Substitutions in an antibody Fv against an actinomycete carrier domain

A serine, set in a helix directly after an aspartate, is the most distinctive residue of this site. It belongs to the target, a carrier domain-containing protein from Actinomycetes, and beside it lies a stretch of mostly loop rich in acidic side chains. The binder was an antibody Fv. Nothing was measured: every structure and outcome here was computed by structure prediction.

Target sequence: MEDVHRVLTDIGLDPAILEEAGPHARLRAELGLDSVETTDLQLELGKRFGLDIDLWDREDYTLADLAGRIAAAGSRP

Starting design: VH: EVQLQESGTELVKPGASVKISCKASGYTSKRLVLHWVKQRPEQGLEWIGYINVGKGETKYNEKFKVKATLTADQSSSTAYMQLNSLTSEDSAVYFCKRPPLTGGSKEYWGQGTTLTVSS VL: DIELTQSPSSLSASLGGKVTITCKASQDVKNSIGWYQHKPGKGPRLLIHYTSTLQPGIPSRFRGSGSGRDYSFSISNLEGGDIATYYCLQDHQDDTFGGGTKLEIK

Backbone model:
Amino acid sequence: MEDVHRVLTDIGLDPAILEEAGPHARLRAELGLDSVETTDLQLELGKRFGLDIDLWDREDYTLADLAGRIAAAGSRP
Amino acid sequence: EVQLQESGTELVKPGASVKISCKASGYTSKRLVLHWVKQRPEQGLEWIGYINVGKGETKYNEKFKVKATLTADQSSSTAYMQLNSLTSEDSAVYFCKRPPLTGGSKEYWGQGTTLTVSS
Amino acid sequence: DIELTQSPSSLSASLGGKVTITCKASQDVKNSIGWYQHKPGKGPRLLIHYTSTLQPGIPSRFRGSGSGRDYSFSISNLEGGDIATYYCLQDHQDDTFGGGTKLEIK
Repeated sequence: MEDVHRVLTDIGLDPAILEEAGPHARLRAELGLDSVETTDLQLELGKRFGLDIDLWDREDYTLADLAGRIAAAGSRP
Repeated sequence: EVQLQESGTELVKPGASVKISCKASGYTSKRLVLHWVKQRPEQGLEWIGYINVGKGETKYNEKFKVKATLTADQSSSTAYMQLNSLTSEDSAVYFCKRPPLTGGSKEYWGQGTTLTVSS
Repeated sequence: DIELTQSPSSLSASLGGKVTITCKASQDVKNSIGWYQHKPGKGPRLLIHYTSTLQPGIPSRFRGSGSGRDYSFSISNLEGGDIATYYCLQDHQDDTFGGGTKLEIK
């Protein structure tokens, strides 16, 4: 979870909102990421953690979803 | 203490358009996403969509994509929903809401706007 | 699109009793189910978020459980103030409400 909060803070989310948010807060529908921020986040997750994740279209990921995906990616040497 | 204040009750004729407002107050965050819900006694609750008030971006339930247009005024923290080509099926109570940020956050609702479409 | 099948559509129960309402999704919703109370003349009120998390001020006699496609909601020690219509909501993919359950207490 700390990795998720760090990436989102670096993208421009207020740390105070992230402290209020629970693990099931949705990125766009609840935390209010826009299209540019979603693109930036997707690129940063690829760069930092090697994730191949689609943050667009039919799914609005939660903080817990991202944390789980980062943890799964860390199982790769 | 977040408060959502909707515009008043509307009585309109078939074929007309109406614009409902939802003004948010009592918070300091720059990030505000407001959702719209339609309530009819026999059909229950239906999600219409949301708008990111600060950024102007929207997402719609496919069923409402033609019927509803969501807009916002960032400077007044106000969201708007325009309903077009009104029919009796559009007679309902329309709520705006701010969903909870999970982990104990409250969900906030407007008082509802009653729309009556009568011939 | 995800469909929610809520059962039953209506219930009648006694004061002090217990009722259970179910909500079945057309696909896995990853525990992203909320439960709402709606009383005539008032706006809906969120009772439970993310399957089982009580909202602030909601008594623990309201409970939720489930996983995958199958979710349950119960009210214990029924009070007259529990007369309402109850809805499930999935917010895994867009938002979809269940059809509602009208609760009467006799």

Numbering runs sequentially along each chain, without an antibody scheme. Binder residues are marked VH or VL, and all others are the target's. At the start, the first VH loop met Leu13, Ile17, Gly32 and Glu37, the second reached Asp34 and Ser35, and the third lay against Gly22 and Glu30. VL touched His24 and Arg26. Each step modified the current lead, initially the starting design, and was compared with it.

Under the substitution of VH leucine 101 to phenylalanine, predicted affinity barely moved. In the third VH loop, leucine had rested against Glu30, whereas the ring lay against Ile17 and Leu31. These greasy partners suit phenylalanine, but the exchange of contacts brought no evident gain, and leucine stayed.

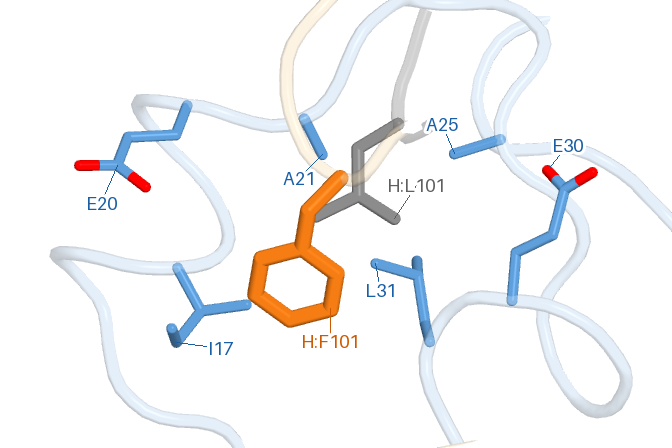
VH leucine 101 to phenylalanine near target Ile17, Glu30 and Leu31, with the old side chain gray, the new one orange and target residues blue. Dashes in these pictures mark polar contacts in a single prediction; the text follows the consensus of the predictions, so the two can differ.

On the matter of VH asparagine 52 to isoleucine, in the second VH loop, predicted binding improved. Asparagine had hydrogen-bonded to the backbone of Gly32. Isoleucine gave up that bond and packed against Gly32 and Asp34, while VH Tyr27 gained a contact with Ile17. Glycine leaves its backbone exposed, and covering it with a nonpolar side chain may have been worth more than the hydrogen bond. This design became the current lead.

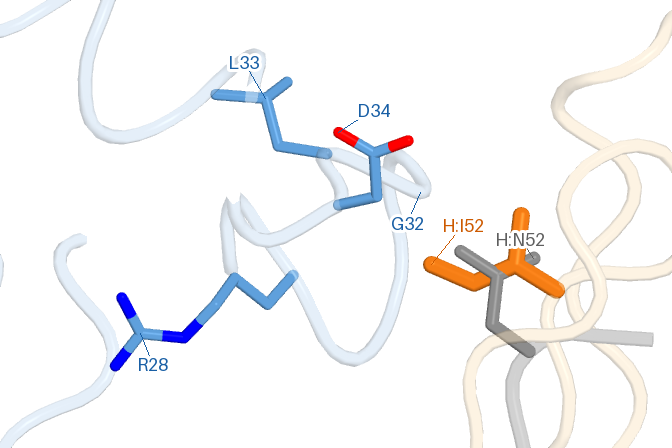
VH asparagine 52 to isoleucine beside target Gly32, Leu33 and Asp34.

With VH glutamate 57 to methionine, the binder was predicted to fall far short of the current lead. The glutamate, also in the second loop, had lain against Asp34 and Ser35 and hydrogen-bonded to both the backbone and side chain of Ser35. Methionine removed a like charge near Asp34 but is a poor hydrogen-bond partner. The variant could not be placed reliably on the target, and glutamate was kept.

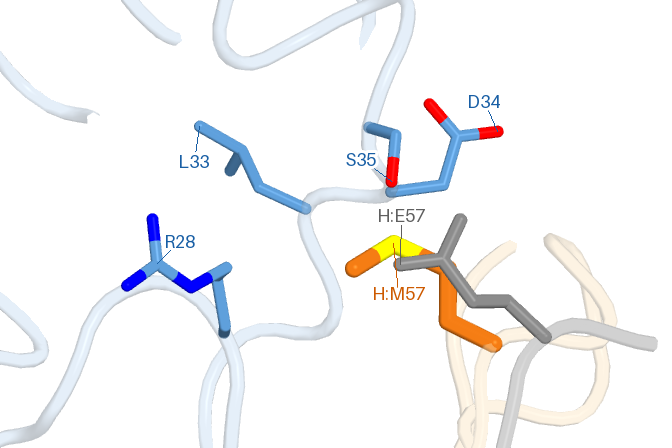
VH glutamate 57 to methionine, overlaid on the earlier pose near target Asp34 and Ser35.

For the VH glutamate 57 to proline variant, modelled binding was much weaker than that of the current lead. Proline offers no polar side chain to Ser35 and also restricts the loop's backbone. No dependable complex emerged, so the two effects could not be separated. The substitution was dropped.

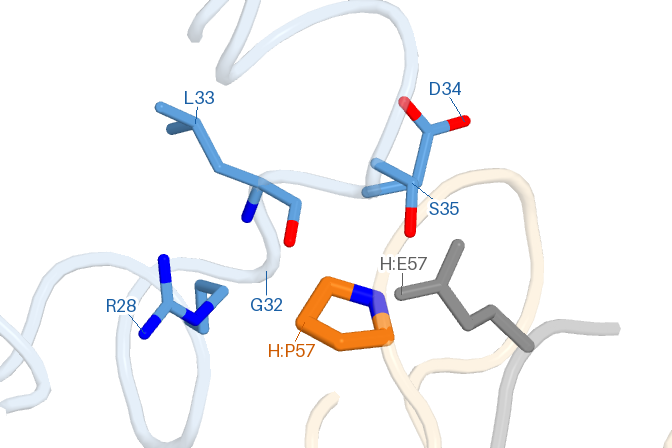
VH glutamate 57 to proline, overlaid on the earlier pose near target Gly32, Asp34 and Ser35.

The binder with VH glycine 103 to serine was predicted to underperform the current lead by a wide margin. This third-loop glycine had only grazed Glu20 and Gly22, and with serine the model settled on no trustworthy arrangement. Such slight contacts did not explain so large a loss. Glycine remained.

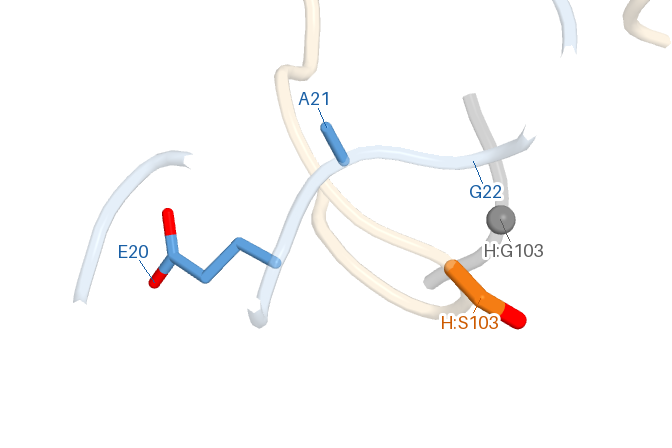
VH glycine 103 to serine, overlaid on the earlier pose near target Glu20, Ala21 and Gly22.

Changing VH arginine 31 to threonine had a strongly unfavorable effect on predicted binding. From the first VH loop, arginine had packed against Leu13, hydrogen-bonded to the Gly32 backbone and formed a salt bridge with Glu37. Threonine was probably too short to span these partners. The variant's position on the target was uncertain, and it was set aside.

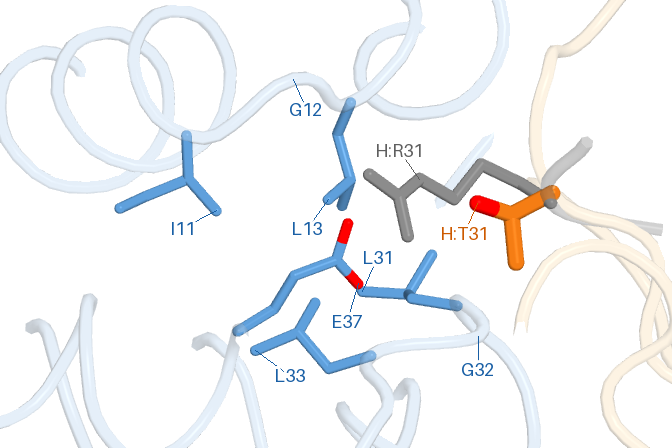
VH arginine 31 to threonine, overlaid on the earlier pose near target Leu13, Gly32 and Glu37.

Under VH glycine 103 to valine, expected affinity stayed about level. Valine packed against His24 in place of glycine's glancing contacts, while VL Asp91 lost its salt bridge with Arg26. The gain and loss may have cancelled. Since valine is larger than serine, simple crowding was an unlikely cause of the serine result. The lead was unchanged.

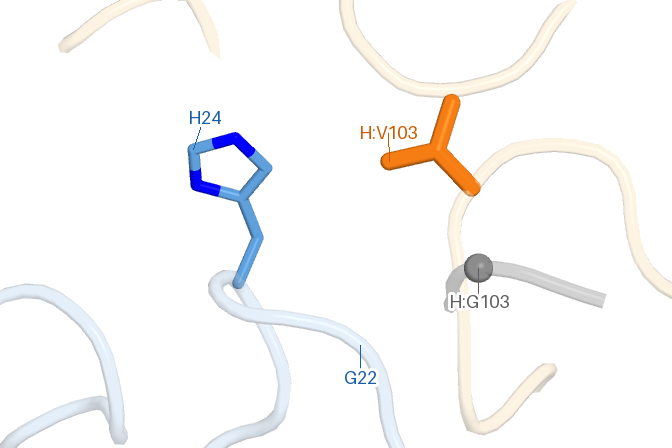
VH glycine 103 to valine beside target Gly22 and His24.

With VH glutamate 57 to asparagine, predicted binding suffered badly, and no convincing complex was found. Asparagine can form hydrogen bonds, but it is shorter and uncharged. Taken with methionine and proline, this suggested that Ser35 called for glutamate's reach and carboxylate together. A carboxylate is well suited to accepting bonds from a backbone amide and a hydroxyl, and it was retained.

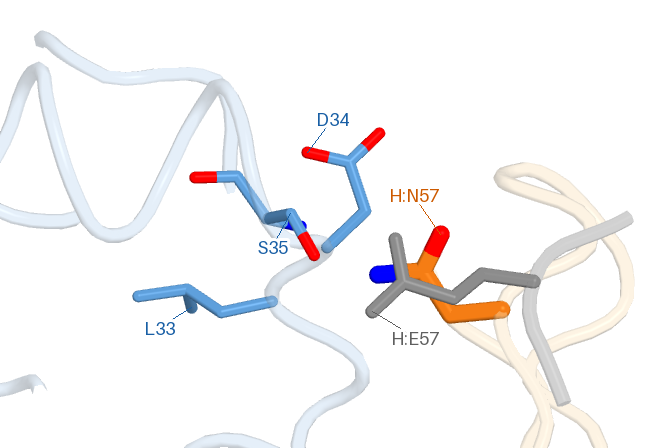
VH glutamate 57 to asparagine, overlaid on the earlier pose near target Leu33, Asp34 and Ser35.

Assessed with VL tyrosine 50 to glutamate, the binder was predicted to underperform the current lead. The tyrosine, in the second VL loop, had packed against His24, while glutamate made no lasting contact with the target. Losing a broad aromatic surface next to the histidine ring was the likely cost. Tyrosine stayed.

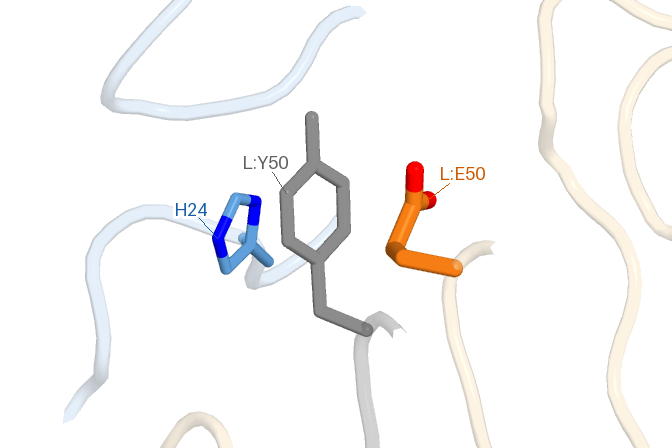
VL tyrosine 50 to glutamate beside target His24.

The VL aspartate 94 to isoleucine variant had computed binding on par with the current lead. In the third VL loop, aspartate had merely brushed Arg26, and isoleucine instead leaned on Glu59. Elsewhere, VH Val33 gained packing with Glu30 and VH Glu57 a salt bridge with Arg28. The added contacts brought no clear benefit, and the substitution was not carried forward.

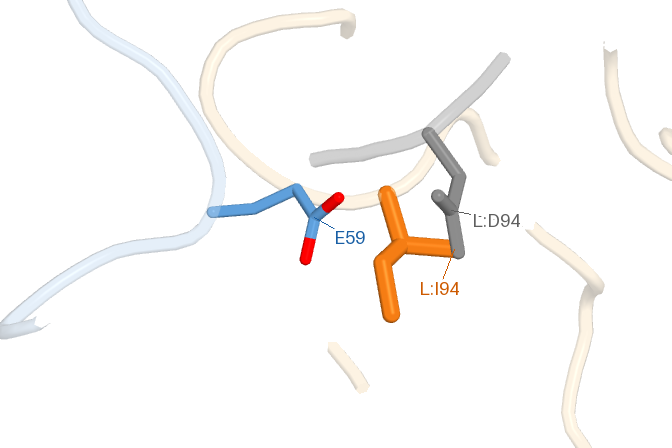
VL aspartate 94 to isoleucine beside target Glu59.

The binder with VH arginine 98 to aspartate was predicted to bind far more weakly than the current lead. Neither residue, at the base of the third VH loop, held a consistent target contact, yet the variant sat on the target differently. Direct contacts therefore gave no explanation. The charge reversal may have disturbed the loop or been repelled by the acidic target. Arginine was kept.

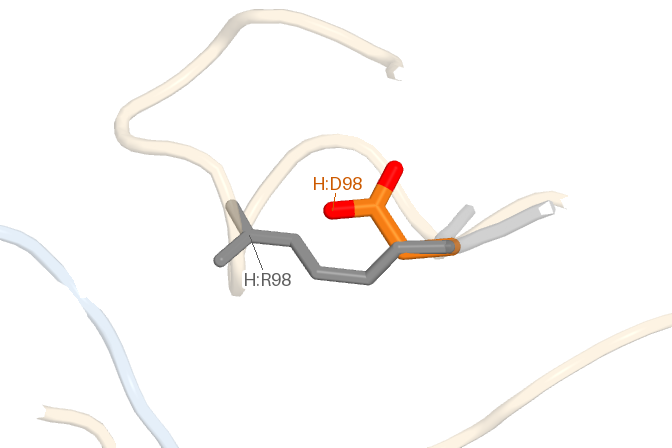
VH arginine 98 to aspartate, with the old binder overlaid on the new pose and no target residue close enough to draw.

The modelled effect of VH leucine 101 to glutamine on binding was sharply unfavorable. In the current lead, leucine lay against Glu20 and Glu30, but with glutamine no reliable placement was obtained. As phenylalanine had been tolerated earlier, the position seemed to need a hydrophobic side chain despite its acidic neighbors, perhaps because Ile17 and Leu31 were also close. Leucine remained.

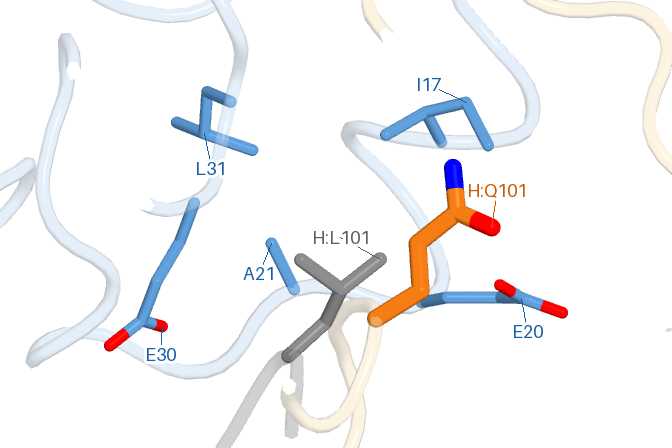
VH leucine 101 to glutamine, overlaid on the earlier pose near target Ile17, Glu20, Glu30 and Leu31.

Under VL tyrosine 50 to arginine, predicted affinity moved downward. Arginine preserved packing with His24 and added a hydrogen bond to it, so the contacts alone did not account for the decline. A flexible, charged side chain may have been a poorer partner for histidine than a rigid ring. The variant was not adopted.

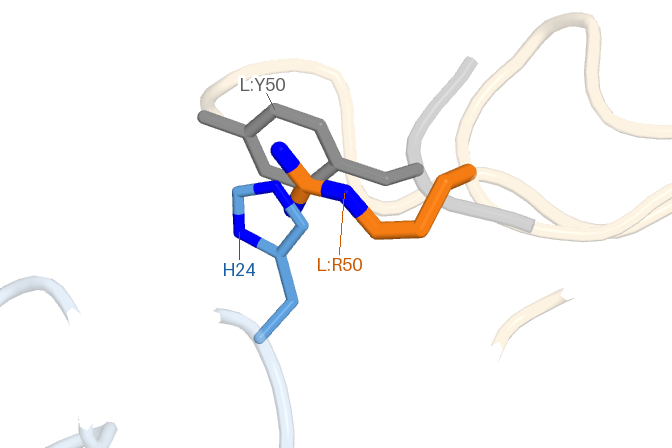
VL tyrosine 50 to arginine beside target His24.

With VH arginine 31 to histidine, predicted binding improved. Histidine maintained the packing with Leu13, packed against Gly32 where arginine had bonded to its backbone, and replaced the Glu37 salt bridge with a hydrogen bond. A salt bridge was evidently dispensable here. Unlike threonine, the compact ring apparently had enough reach to serve both the nonpolar and acidic partners. This became the current lead, carrying VH Ile52 and VH His31.

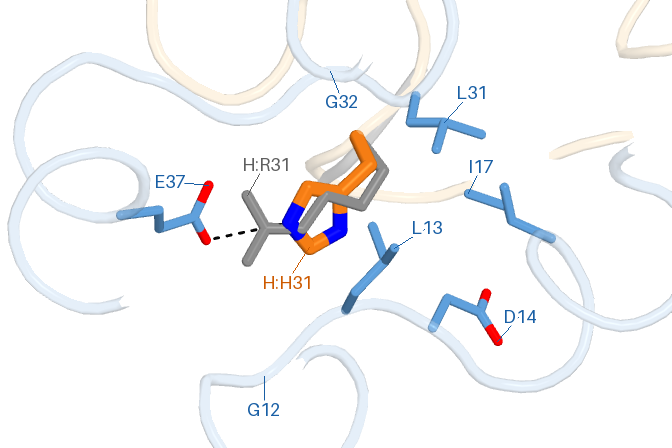
VH arginine 31 to histidine among target Leu13, Asp14, Gly32 and Glu37.

Given both VH glycine 103 to glutamine and VL tyrosine 50 to proline, the binder was predicted to trail the current lead. Glutamine found no stable partner where glycine had skimmed Glu20 and Gly22, and proline still touched His24. The backbone hydrogen bond between VH Thr102 and Gly22 disappeared, as did the salt bridge from VL Asp91 to Arg26. Neither substitution could be blamed alone, and both were discarded.

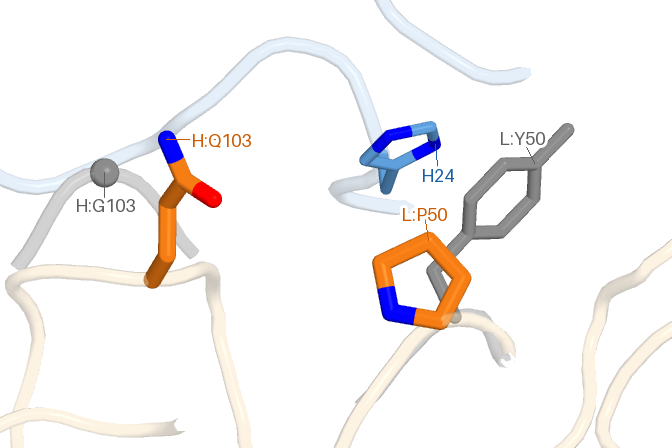
VH glycine 103 to glutamine and VL tyrosine 50 to proline near target His24, with the old binder overlaid on the new pose.

For the VL tyrosine 50 to aspartate variant, computed binding was weaker than that of the current lead. Aspartate still packed against His24, though it has much less surface to offer. Acidic and basic replacements had both lost ground, which pointed to the aromatic ring as the useful feature. Tyrosine was again retained.

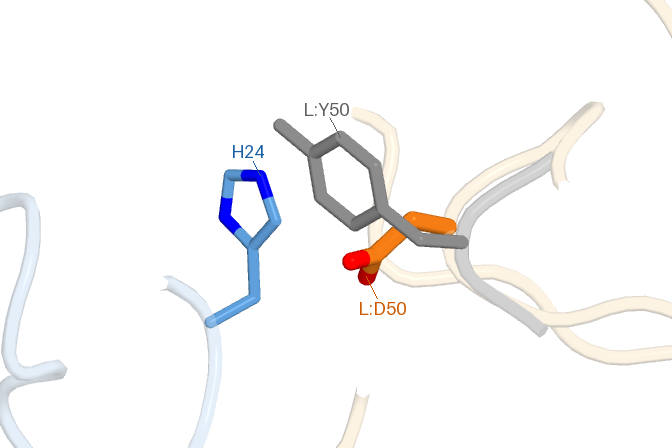
VL tyrosine 50 to aspartate beside target His24.

The binder with VH glycine 103 to aspartate and VL aspartate 91 to threonine was predicted to outbind the current lead. VH Asp103 only brushed His24, in place of glycine's light contacts with Glu20 and Gly22. In the third VL loop, Thr91 preserved the packing and backbone hydrogen bond with Arg26, giving up the salt bridge but also removing a negative charge near Glu30. VH Ser29 and VH Leu101 gained packing with Ile17, and VH His31 bonded to the Asp14 backbone, while VH Thr102 lost its backbone bond to Gly22. Relief of repulsion may have helped, but neither substitution was tested alone. Both were carried forward.

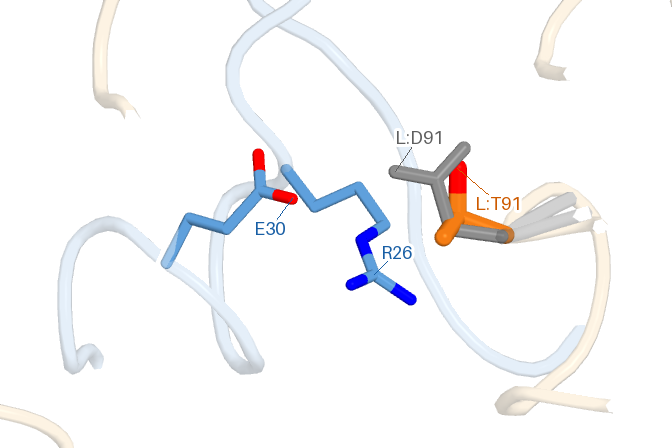
VL aspartate 91 to threonine beside target Arg26 and Glu30.

That design was the best overall, combining VH His31, VH Ile52, VH Asp103 and VL Thr91. Its interface was modelled with confidence, and its predicted binding was far better than that of the starting design.

Final design: VH: EVQLQESGTELVKPGASVKISCKASGYTSKHLVLHWVKQRPEQGLEWIGYIIVGKGETKYNEKFKVKATLTADQSSSTAYMQLNSLTSEDSAVYFCKRPPLTDGSKEYWGQGTTLTVSS VL: DIELTQSPSSLSASLGGKVTITCKASQDVKNSIGWYQHKPGKGPRLLIHYTSTLQPGIPSRFRGSGSGRDYSFSISNLEGGDIATYYCLQTHQDDTFGGGTKLEIK

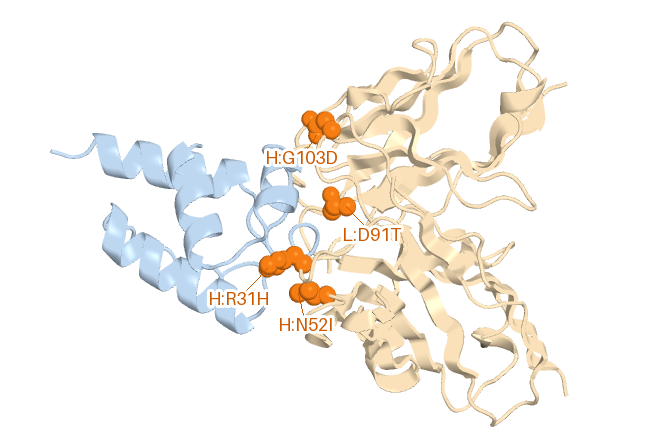
The whole final complex, with the target pale blue, the binder pale orange and side chains that differ from the start as orange spheres.

For this target, the predictions favored glutamate at VH 57 to hydrogen-bond with Ser35, nonpolar isoleucine at VH 52 over Gly32 and Asp34, and histidine at VH 31 between Leu13 and Glu37. They favored a hydrophobic side chain at VH 101 near Ile17, and tyrosine at VL 50 against His24. They also favored keeping VH Arg98, which paired with Glu20 in the final model. There, untested VH Lys55 bridged to Asp34 and Glu37, and untested VL Asp95 to Arg26. Threonine at VL 91 and aspartate at VH 103 were supported only as a pair.

The predictions argued against replacing VH Glu57 or VL Tyr50, and against threonine at VH 31, aspartate at VH 98, glutamine at VH 101 and serine at VH 103. Extra contacts alone did not ensure a gain, and both substitutions that improved predicted binding on their own traded a backbone hydrogen bond for packing against Gly32.